Q: What is the target?

A: It is a DUF1905 domain-containing protein from an Alphaproteobacteria bacterium, possibly just one domain of it. The binder is an antibody Fv.

Q: These are the sequences, each chain numbered sequentially rather than by an antibody scheme.

Target: MDTLEYKFEAKVQQSSGRKATYFFVLVPEGESNHITHFSSHLMRGFKSLKVDVAAKKAEGKAGEKAGEKAGKEATWRSSIFPSDGKYLLLLNKEARKTAALDTDDKVQITLTILDL

Starting antibody: VH: DVQLQESGPSLVKPSQTLSLTCSVTGDSITSDDWSWIRKFPGNRLEYMGFVSYNGKPKYNPSLKSRISITRDTSKNQYYLDLNSVTTEDTATYYCANGSLEYWGQGTLVTVSA VL: DIVLTQSPATLSVTPGNSVSLSCRASQSIDDNLHWYQQKSHESPRLLIKYALIQNSGIPSRFSGSGSGTDFTLSINSVETEDFGMYFCQQSWDFPYTFGGGTKLEIK

Where is the site?

A: It centres on the target's loop from Met43 to Ser48, with strand residues Lys50, Ser78, Ser79, Phe81 and Leu90 alongside. All structures and binding changes here are computed predictions, not experimental observations.

Q: The starting antibody is the baseline until a candidate beats it. What does heavy D33S/S99N with light Y96F do?

A: Predicted affinity is higher, so this becomes the baseline. Heavy Asn99 keeps the contact with the target's Phe46 and adds a hydrogen bond to its Lys47 backbone. Heavy Ser33 gives up a salt bridge to Lys47. Light Phe96, lacking tyrosine's hydroxyl, loses a bond to the Arg44 backbone but rests against Gly45 and Phe46. No single swap can take the credit.

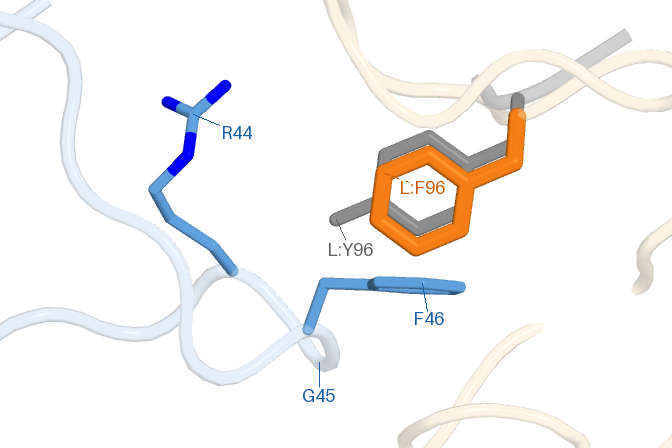
Light Y96F beside target Arg44, Gly45 and Phe46, with the old side chain gray, the new one orange and target residues blue. Throughout, dashed lines are the polar contacts of just the one model drawn; only those that persist from model to model count as bonds in the text.

Q: What about heavy P57W?

A: Predicted affinity is about the same. The proline only grazes the target's Met43, and the much larger tryptophan finds no lasting contact. The baseline stays.

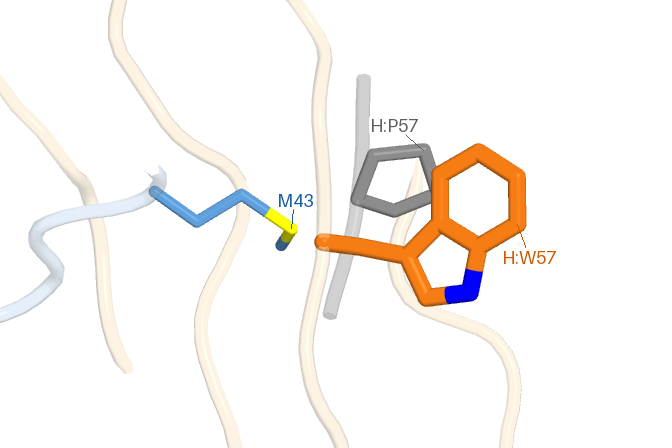
Heavy P57W near target Met43.

Q: And heavy Y53Q/G98D with light S91A?

A: This candidate is predicted to bind about as well, and is not kept. Heavy Asp98 hydrogen-bonds to the target's backbone at Phe46 and Lys47, while light Ala91 gains a backbone bond to Arg44. However, heavy Asn99 loses its bond to Lys47, and heavy Gln53 lacks the tyrosine's contact with Ser40. Gains and losses may cancel.

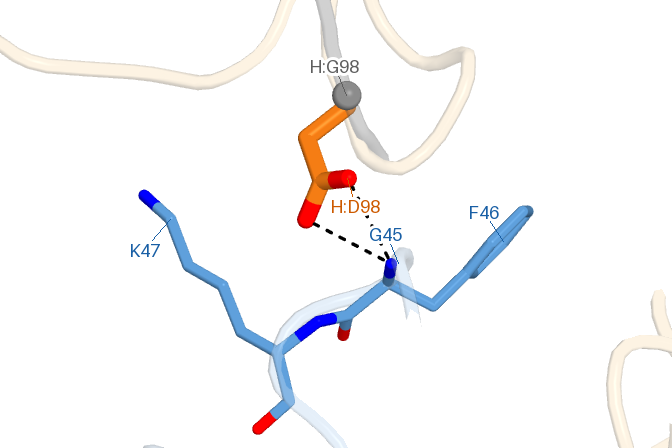
Heavy G98D with target Gly45, Phe46 and Lys47.

Q: How does heavy Y53H/L100W with light F96V fare?

A: Predicted affinity decreases. Heavy His53 hydrogen-bonds to the target's Ser40, and heavy Trp100 touches Phe46 as the leucine did. But the smaller light Val96 no longer reaches Gly45 or Phe46, and heavy Asn99 loses its backbone bond. Either loss could contribute.

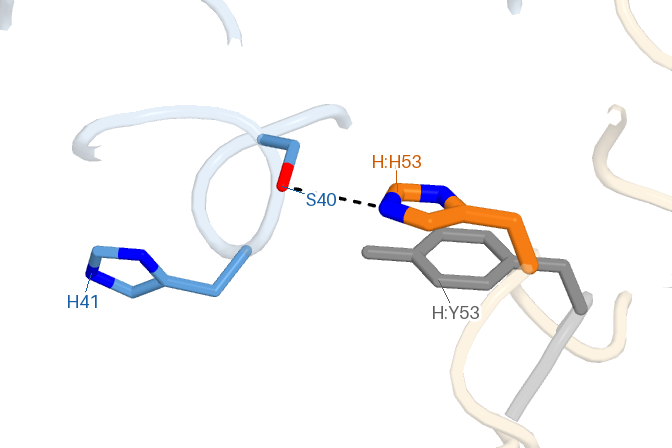
Heavy Y53H beside target Ser40 and His41.

Q: What happens with heavy F50Q?

A: It is predicted to bind worse. The phenylalanine lies against the target's Met43, Arg44 and Gly45, whereas glutamine holds none of them. Heavy Ser33 and Tyr53 pick up hydrogen bonds to that loop's backbone, but these apparently cannot replace a broad aromatic face.

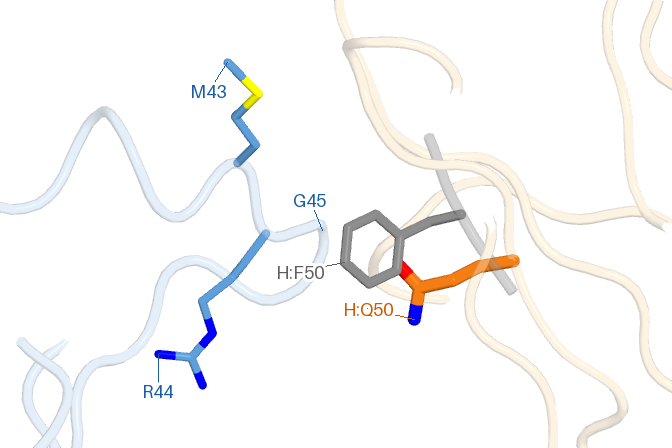
Heavy F50Q with target Met43, Arg44 and Gly45.

Q: And light D31S?

A: Predicted affinity increases, and the swap enters the baseline. The aspartate in CDR-L1 hydrogen-bonds to the target's Ser79 and presses against Leu90. Serine only brushes Leu90, which light Leu52 now contacts. Removing a charge beside that hydrophobic side chain may be worth more than the lost bond.

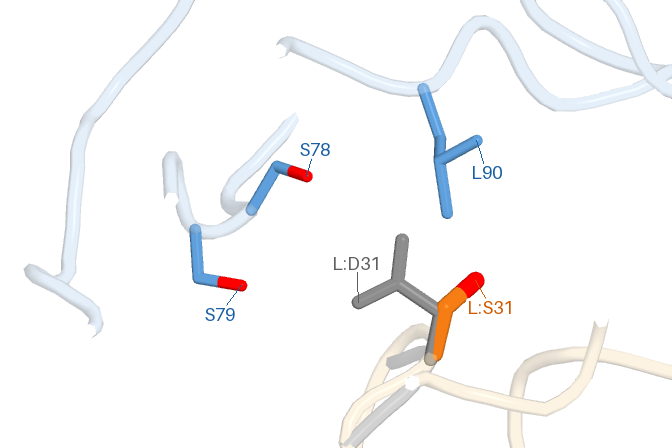
Light D31S near target Ser78, Ser79 and Leu90.

Q: What comes of heavy D32T/S33N with light D30R?

A: Predicted affinity is far lower, and the complex has no reliable modelled arrangement, so new contacts cannot be read. In the baseline, light Asp30 hydrogen-bonds to the target's Ser78, and the two heavy residues sit at the edge of Lys47 and Gly45. Removing two acids and adding arginine may suit this positively charged site poorly.

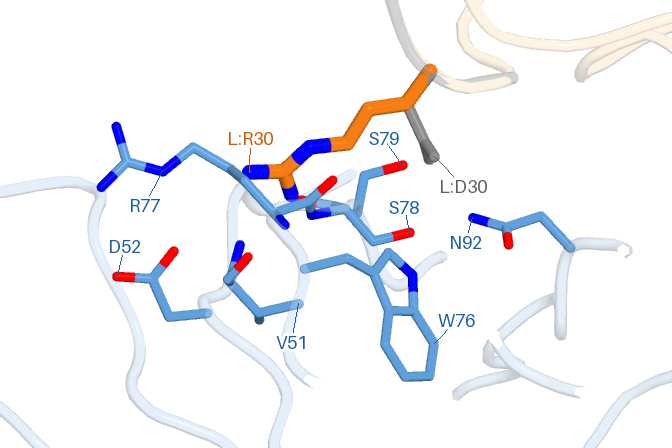
Light D30R, laid onto the baseline's pose, near target residues including Trp76, Arg77, Ser78 and Ser79.

Q: How about heavy N54F/N99Y with light W92Q?

A: The candidate is predicted to bind much worse, and the antibody shifts on the target. Heavy Phe54 reaches Ser40, His41 and Met43, but heavy Tyr99 lacks the asparagine's bond to the Lys47 backbone. Light Gln92 gains a backbone bond to Lys47 while surrendering the tryptophan's packing against Lys50, Arg77 and Ser78. Two anchors seem to be disturbed at once.

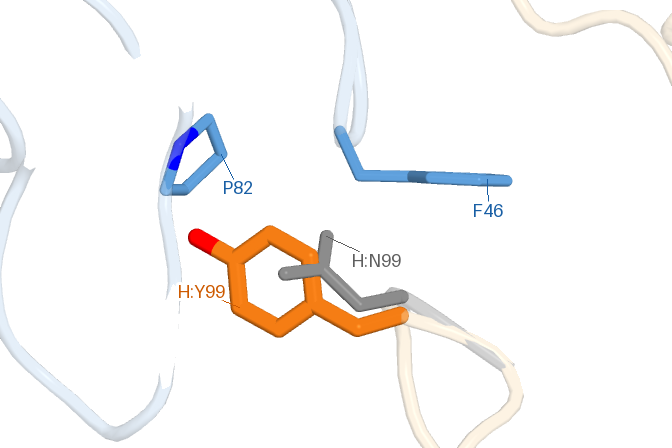
Heavy N99Y with target Phe46 and Pro82, the old binder laid onto the new pose.

Q: What does heavy I29V do?

A: Predicted affinity is essentially unchanged. Neither side chain at this CDR-H1 position makes steady contact with the target, and the isoleucine stays.

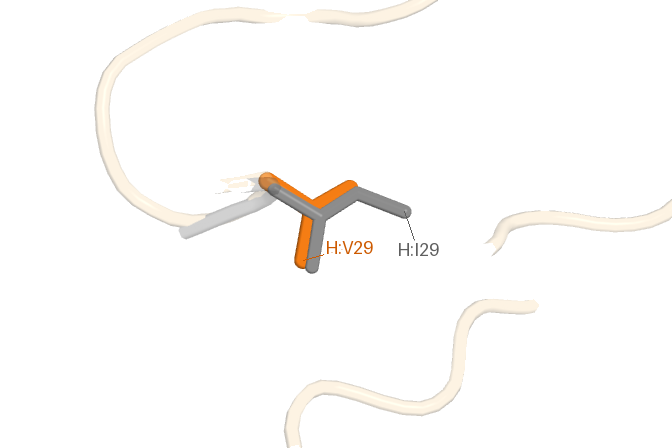
Heavy I29V, with no target residue close enough to draw.

Q: And heavy Y53L with light Y50K/F96L?

A: Predicted affinity decreases sharply. Heavy Leu53 loses the tyrosine's hydrogen bond to the target's Ser40 backbone. Light Lys50 bonds to Ser79 and touches Phe81 and Leu90, but leaves Ser48. Light Leu96 contacts Gly45 instead of Phe46. With three rings removed together, the cost cannot be apportioned.

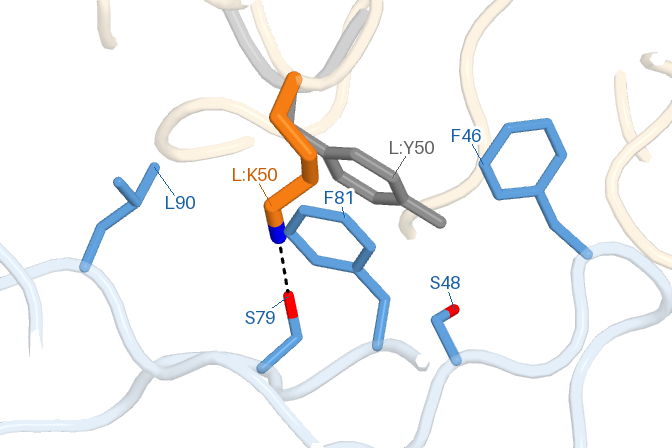
Light Y50K among target Phe46, Ser48, Ser79, Phe81 and Leu90.

Q: What about heavy N99F with light Y50I/F96W?

A: It is predicted to bind far worse. Heavy Phe99 still touches the target's Phe46, but its side chain cannot hydrogen-bond to Lys47. Light Ile50 trades Ser48 for Leu90, and light Trp96 trades Phe46 for Gly45. Heavy Phe50 also loses Arg44 and Gly45, suggesting that the added bulk unseats the loop.

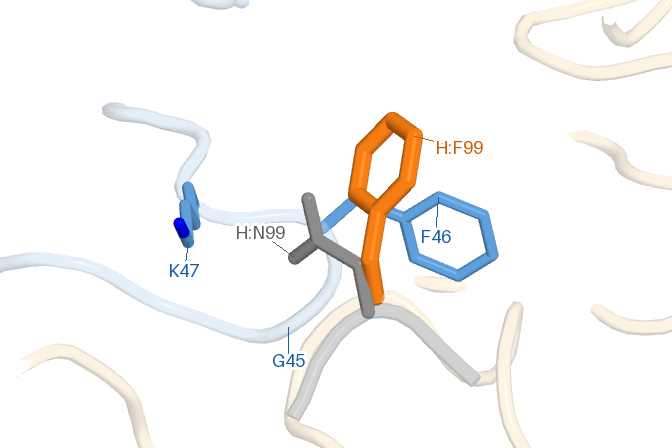
Heavy N99F beside target Gly45, Phe46 and Lys47.

Q: How does heavy S52Y/Y53S with light F94Y turn out?

A: Predicted affinity is much lower. Heavy Ser53 loses the tyrosine's hold on the target's Ser40, and heavy Tyr52 does not compensate, merely skimming Met43 as the serine did. Light position 94 makes no steady contact either way. Farther off, heavy Asn99 releases Lys47 and light Tyr50 releases Ser48, so the effect seems to spread.

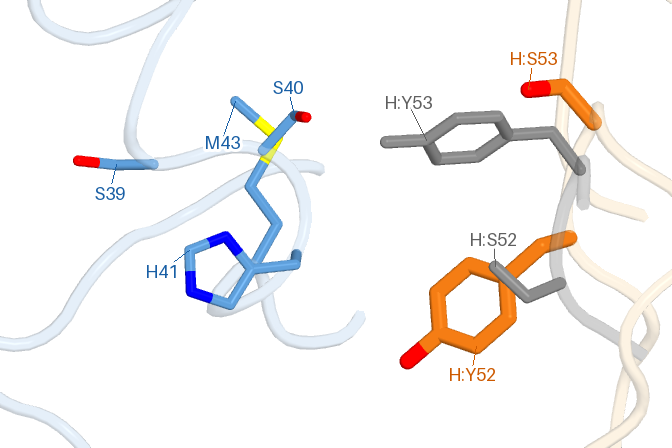
Heavy S52Y/Y53S near target Ser39, Ser40, His41 and Met43.

Q: And light N32Q/L52E/I53M?

A: Predicted affinity decreases greatly. Light Gln32 preserves the hydrogen bond to the target's Ser79, and light Met53 still meets Tyr22 and Phe81. Light Glu52 keeps Tyr22 but loses Leu90, putting a charge beside a hydrophobic patch. That is a plausible cost, though heavy Asn99 and light Tyr50 again lose Lys47 and Ser48.

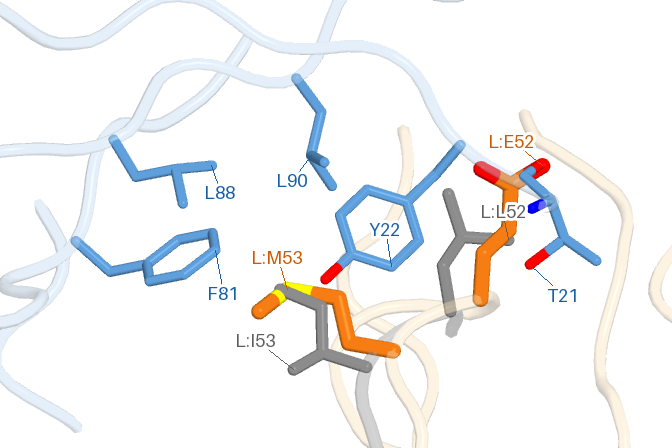
Light L52E/I53M with target Thr21, Tyr22, Phe81, Leu88 and Leu90.

Q: What does heavy N54F do by itself?

A: Predicted affinity barely moves, and the baseline stands. The ring reaches the target's His41 and Met43, which asparagine does not, to no evident benefit. This suggests that the earlier candidate containing it suffers mainly from heavy N99Y, light W92Q or both.

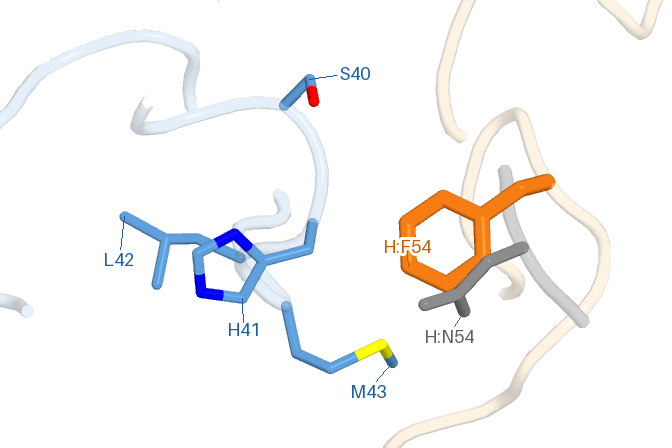
Heavy N54F beside target Ser40, His41, Leu42 and Met43.

Q: How about heavy N99M with light L52I/Q54E?

A: This one is predicted to bind much worse. Heavy Met99 retains the target's Phe46 but loses Lys47, backbone bond included. Light Ile52 keeps Tyr22 but misses Leu90, so shape may matter there as well as hydrophobicity. Light Glu54 loses only a faint contact with Lys19.

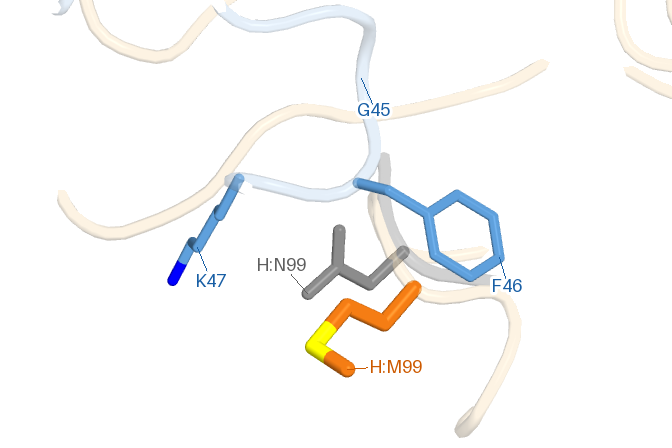
Heavy N99M with target Gly45, Phe46 and Lys47.

Q: And light Y50R?

A: Predicted affinity is lower. Tyrosine spans the target's Ser48 and Phe81, while arginine keeps only Phe81, and heavy Tyr53 also loses its packing against Ser40. A flexible, charged side chain probably fills this spot less well than the ring.

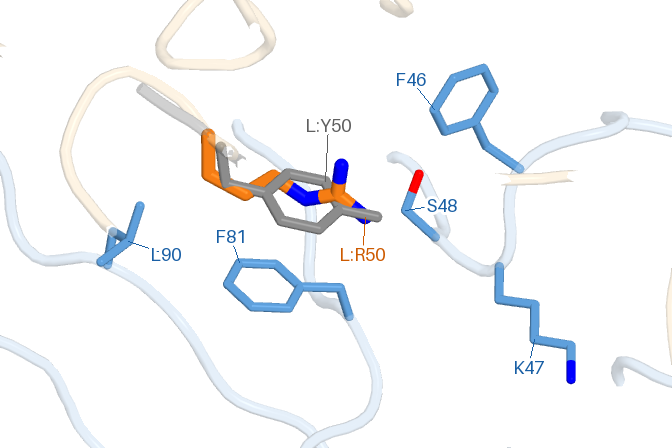
Light Y50R among target Phe46, Lys47, Ser48, Phe81 and Leu90.

Q: What happens with heavy K56L and light D30W/Y50F?

A: Predicted affinity is far lower. Light Phe50 keeps the target's Ser48 and Phe81 and adds Phe46. However, light Trp30 exchanges the hydrogen bond to Ser78 for contact with Arg77, and heavy Leu56 loses Met43. Heavy Tyr53 also leaves Ser40, and heavy Lys58 comes close to the target's Arg44, where like charges may repel.

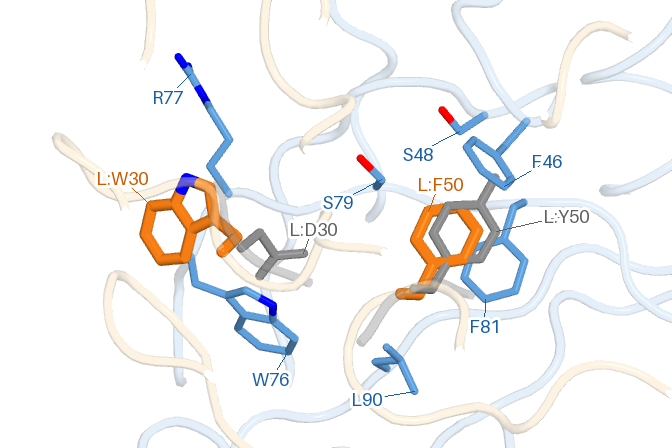
Light D30W/Y50F with target residues including Phe46, Ser48, Arg77 and Phe81.

Q: And heavy T30S/N54S/K58E?

A: It is predicted to bind better and becomes the baseline. Heavy Lys58 scarcely reaches the target's Met43, whereas Glu58 forms a salt bridge with Arg44. Heavy Asp32 also pairs with Lys47, and light Phe94 meets Arg44, although heavy Leu100 loses Phe46. Positions 30 and 54 make no steady contact before or after, so the charge reversal is the likeliest cause, though it is not isolated.

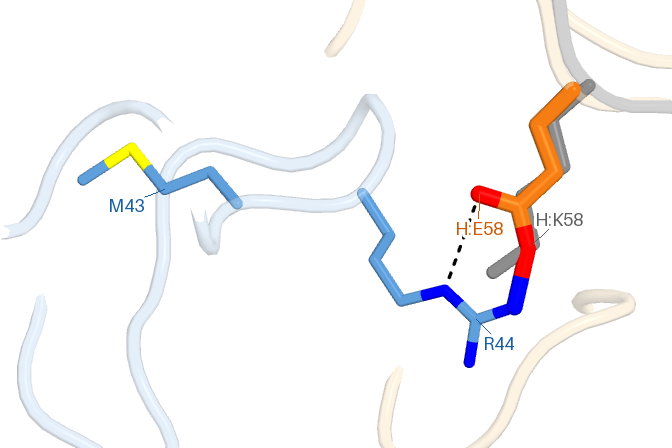
Heavy K58E beside target Met43 and Arg44.

Q: Which design is best overall?

A: That candidate, which carries heavy T30S/D33S/N54S/K58E/S99N and light D31S/Y96F. It is predicted to bind far better than the starting antibody, with a confidently modelled interface.

Its sequence: VH: DVQLQESGPSLVKPSQTLSLTCSVTGDSISSDSWSWIRKFPGNRLEYMGFVSYSGKPEYNPSLKSRISITRDTSKNQYYLDLNSVTTEDTATYYCANGNLEYWGQGTLVTVSA VL: DIVLTQSPATLSVTPGNSVSLSCRASQSIDSNLHWYQQKSHESPRLLIKYALIQNSGIPSRFSGSGSGTDFTLSINSVETEDFGMYFCQQSWDFPFTFGGGTKLEIK

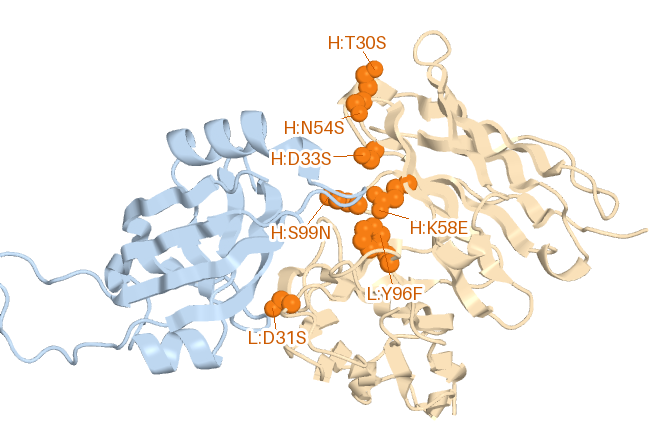
The whole final complex, target pale blue and binder pale orange, with side chains that differ from the start as orange spheres.

Q: So what does this target want from a binder?

A: The predictions favor aromatic rings around the target's Arg44, Gly45 and Phe46. Single swaps support heavy Phe50 there and light Tyr50, which extends to Ser48 and Phe81. Light Phe96 against Phe46 and light Trp92 against Lys50, Arg77 and Ser78 also appear useful, though that evidence comes from combined swaps.

They favor precisely placed polar groups too: heavy Asn99 for the Lys47 backbone, light Asp30 for Ser78 and light Asn32 for Ser79. Acids pair with the target's basic residues, heavy Glu58 with Arg44, heavy Asp32 with Lys47 and light Asp93 with Lys50. The patch of Tyr22, Phe81 and Leu90 appears to prefer hydrophobic light Leu52 and Ile53, with a small, neutral residue at light 31.

The predictions argue against charge beside Leu90, added positive charge at the interface, and trading the central rings for flexible polar side chains. Large hydrophobic residues at heavy 99 occur only in much poorer candidates, and extra bulk at heavy 54 or 57 brings no predicted gain.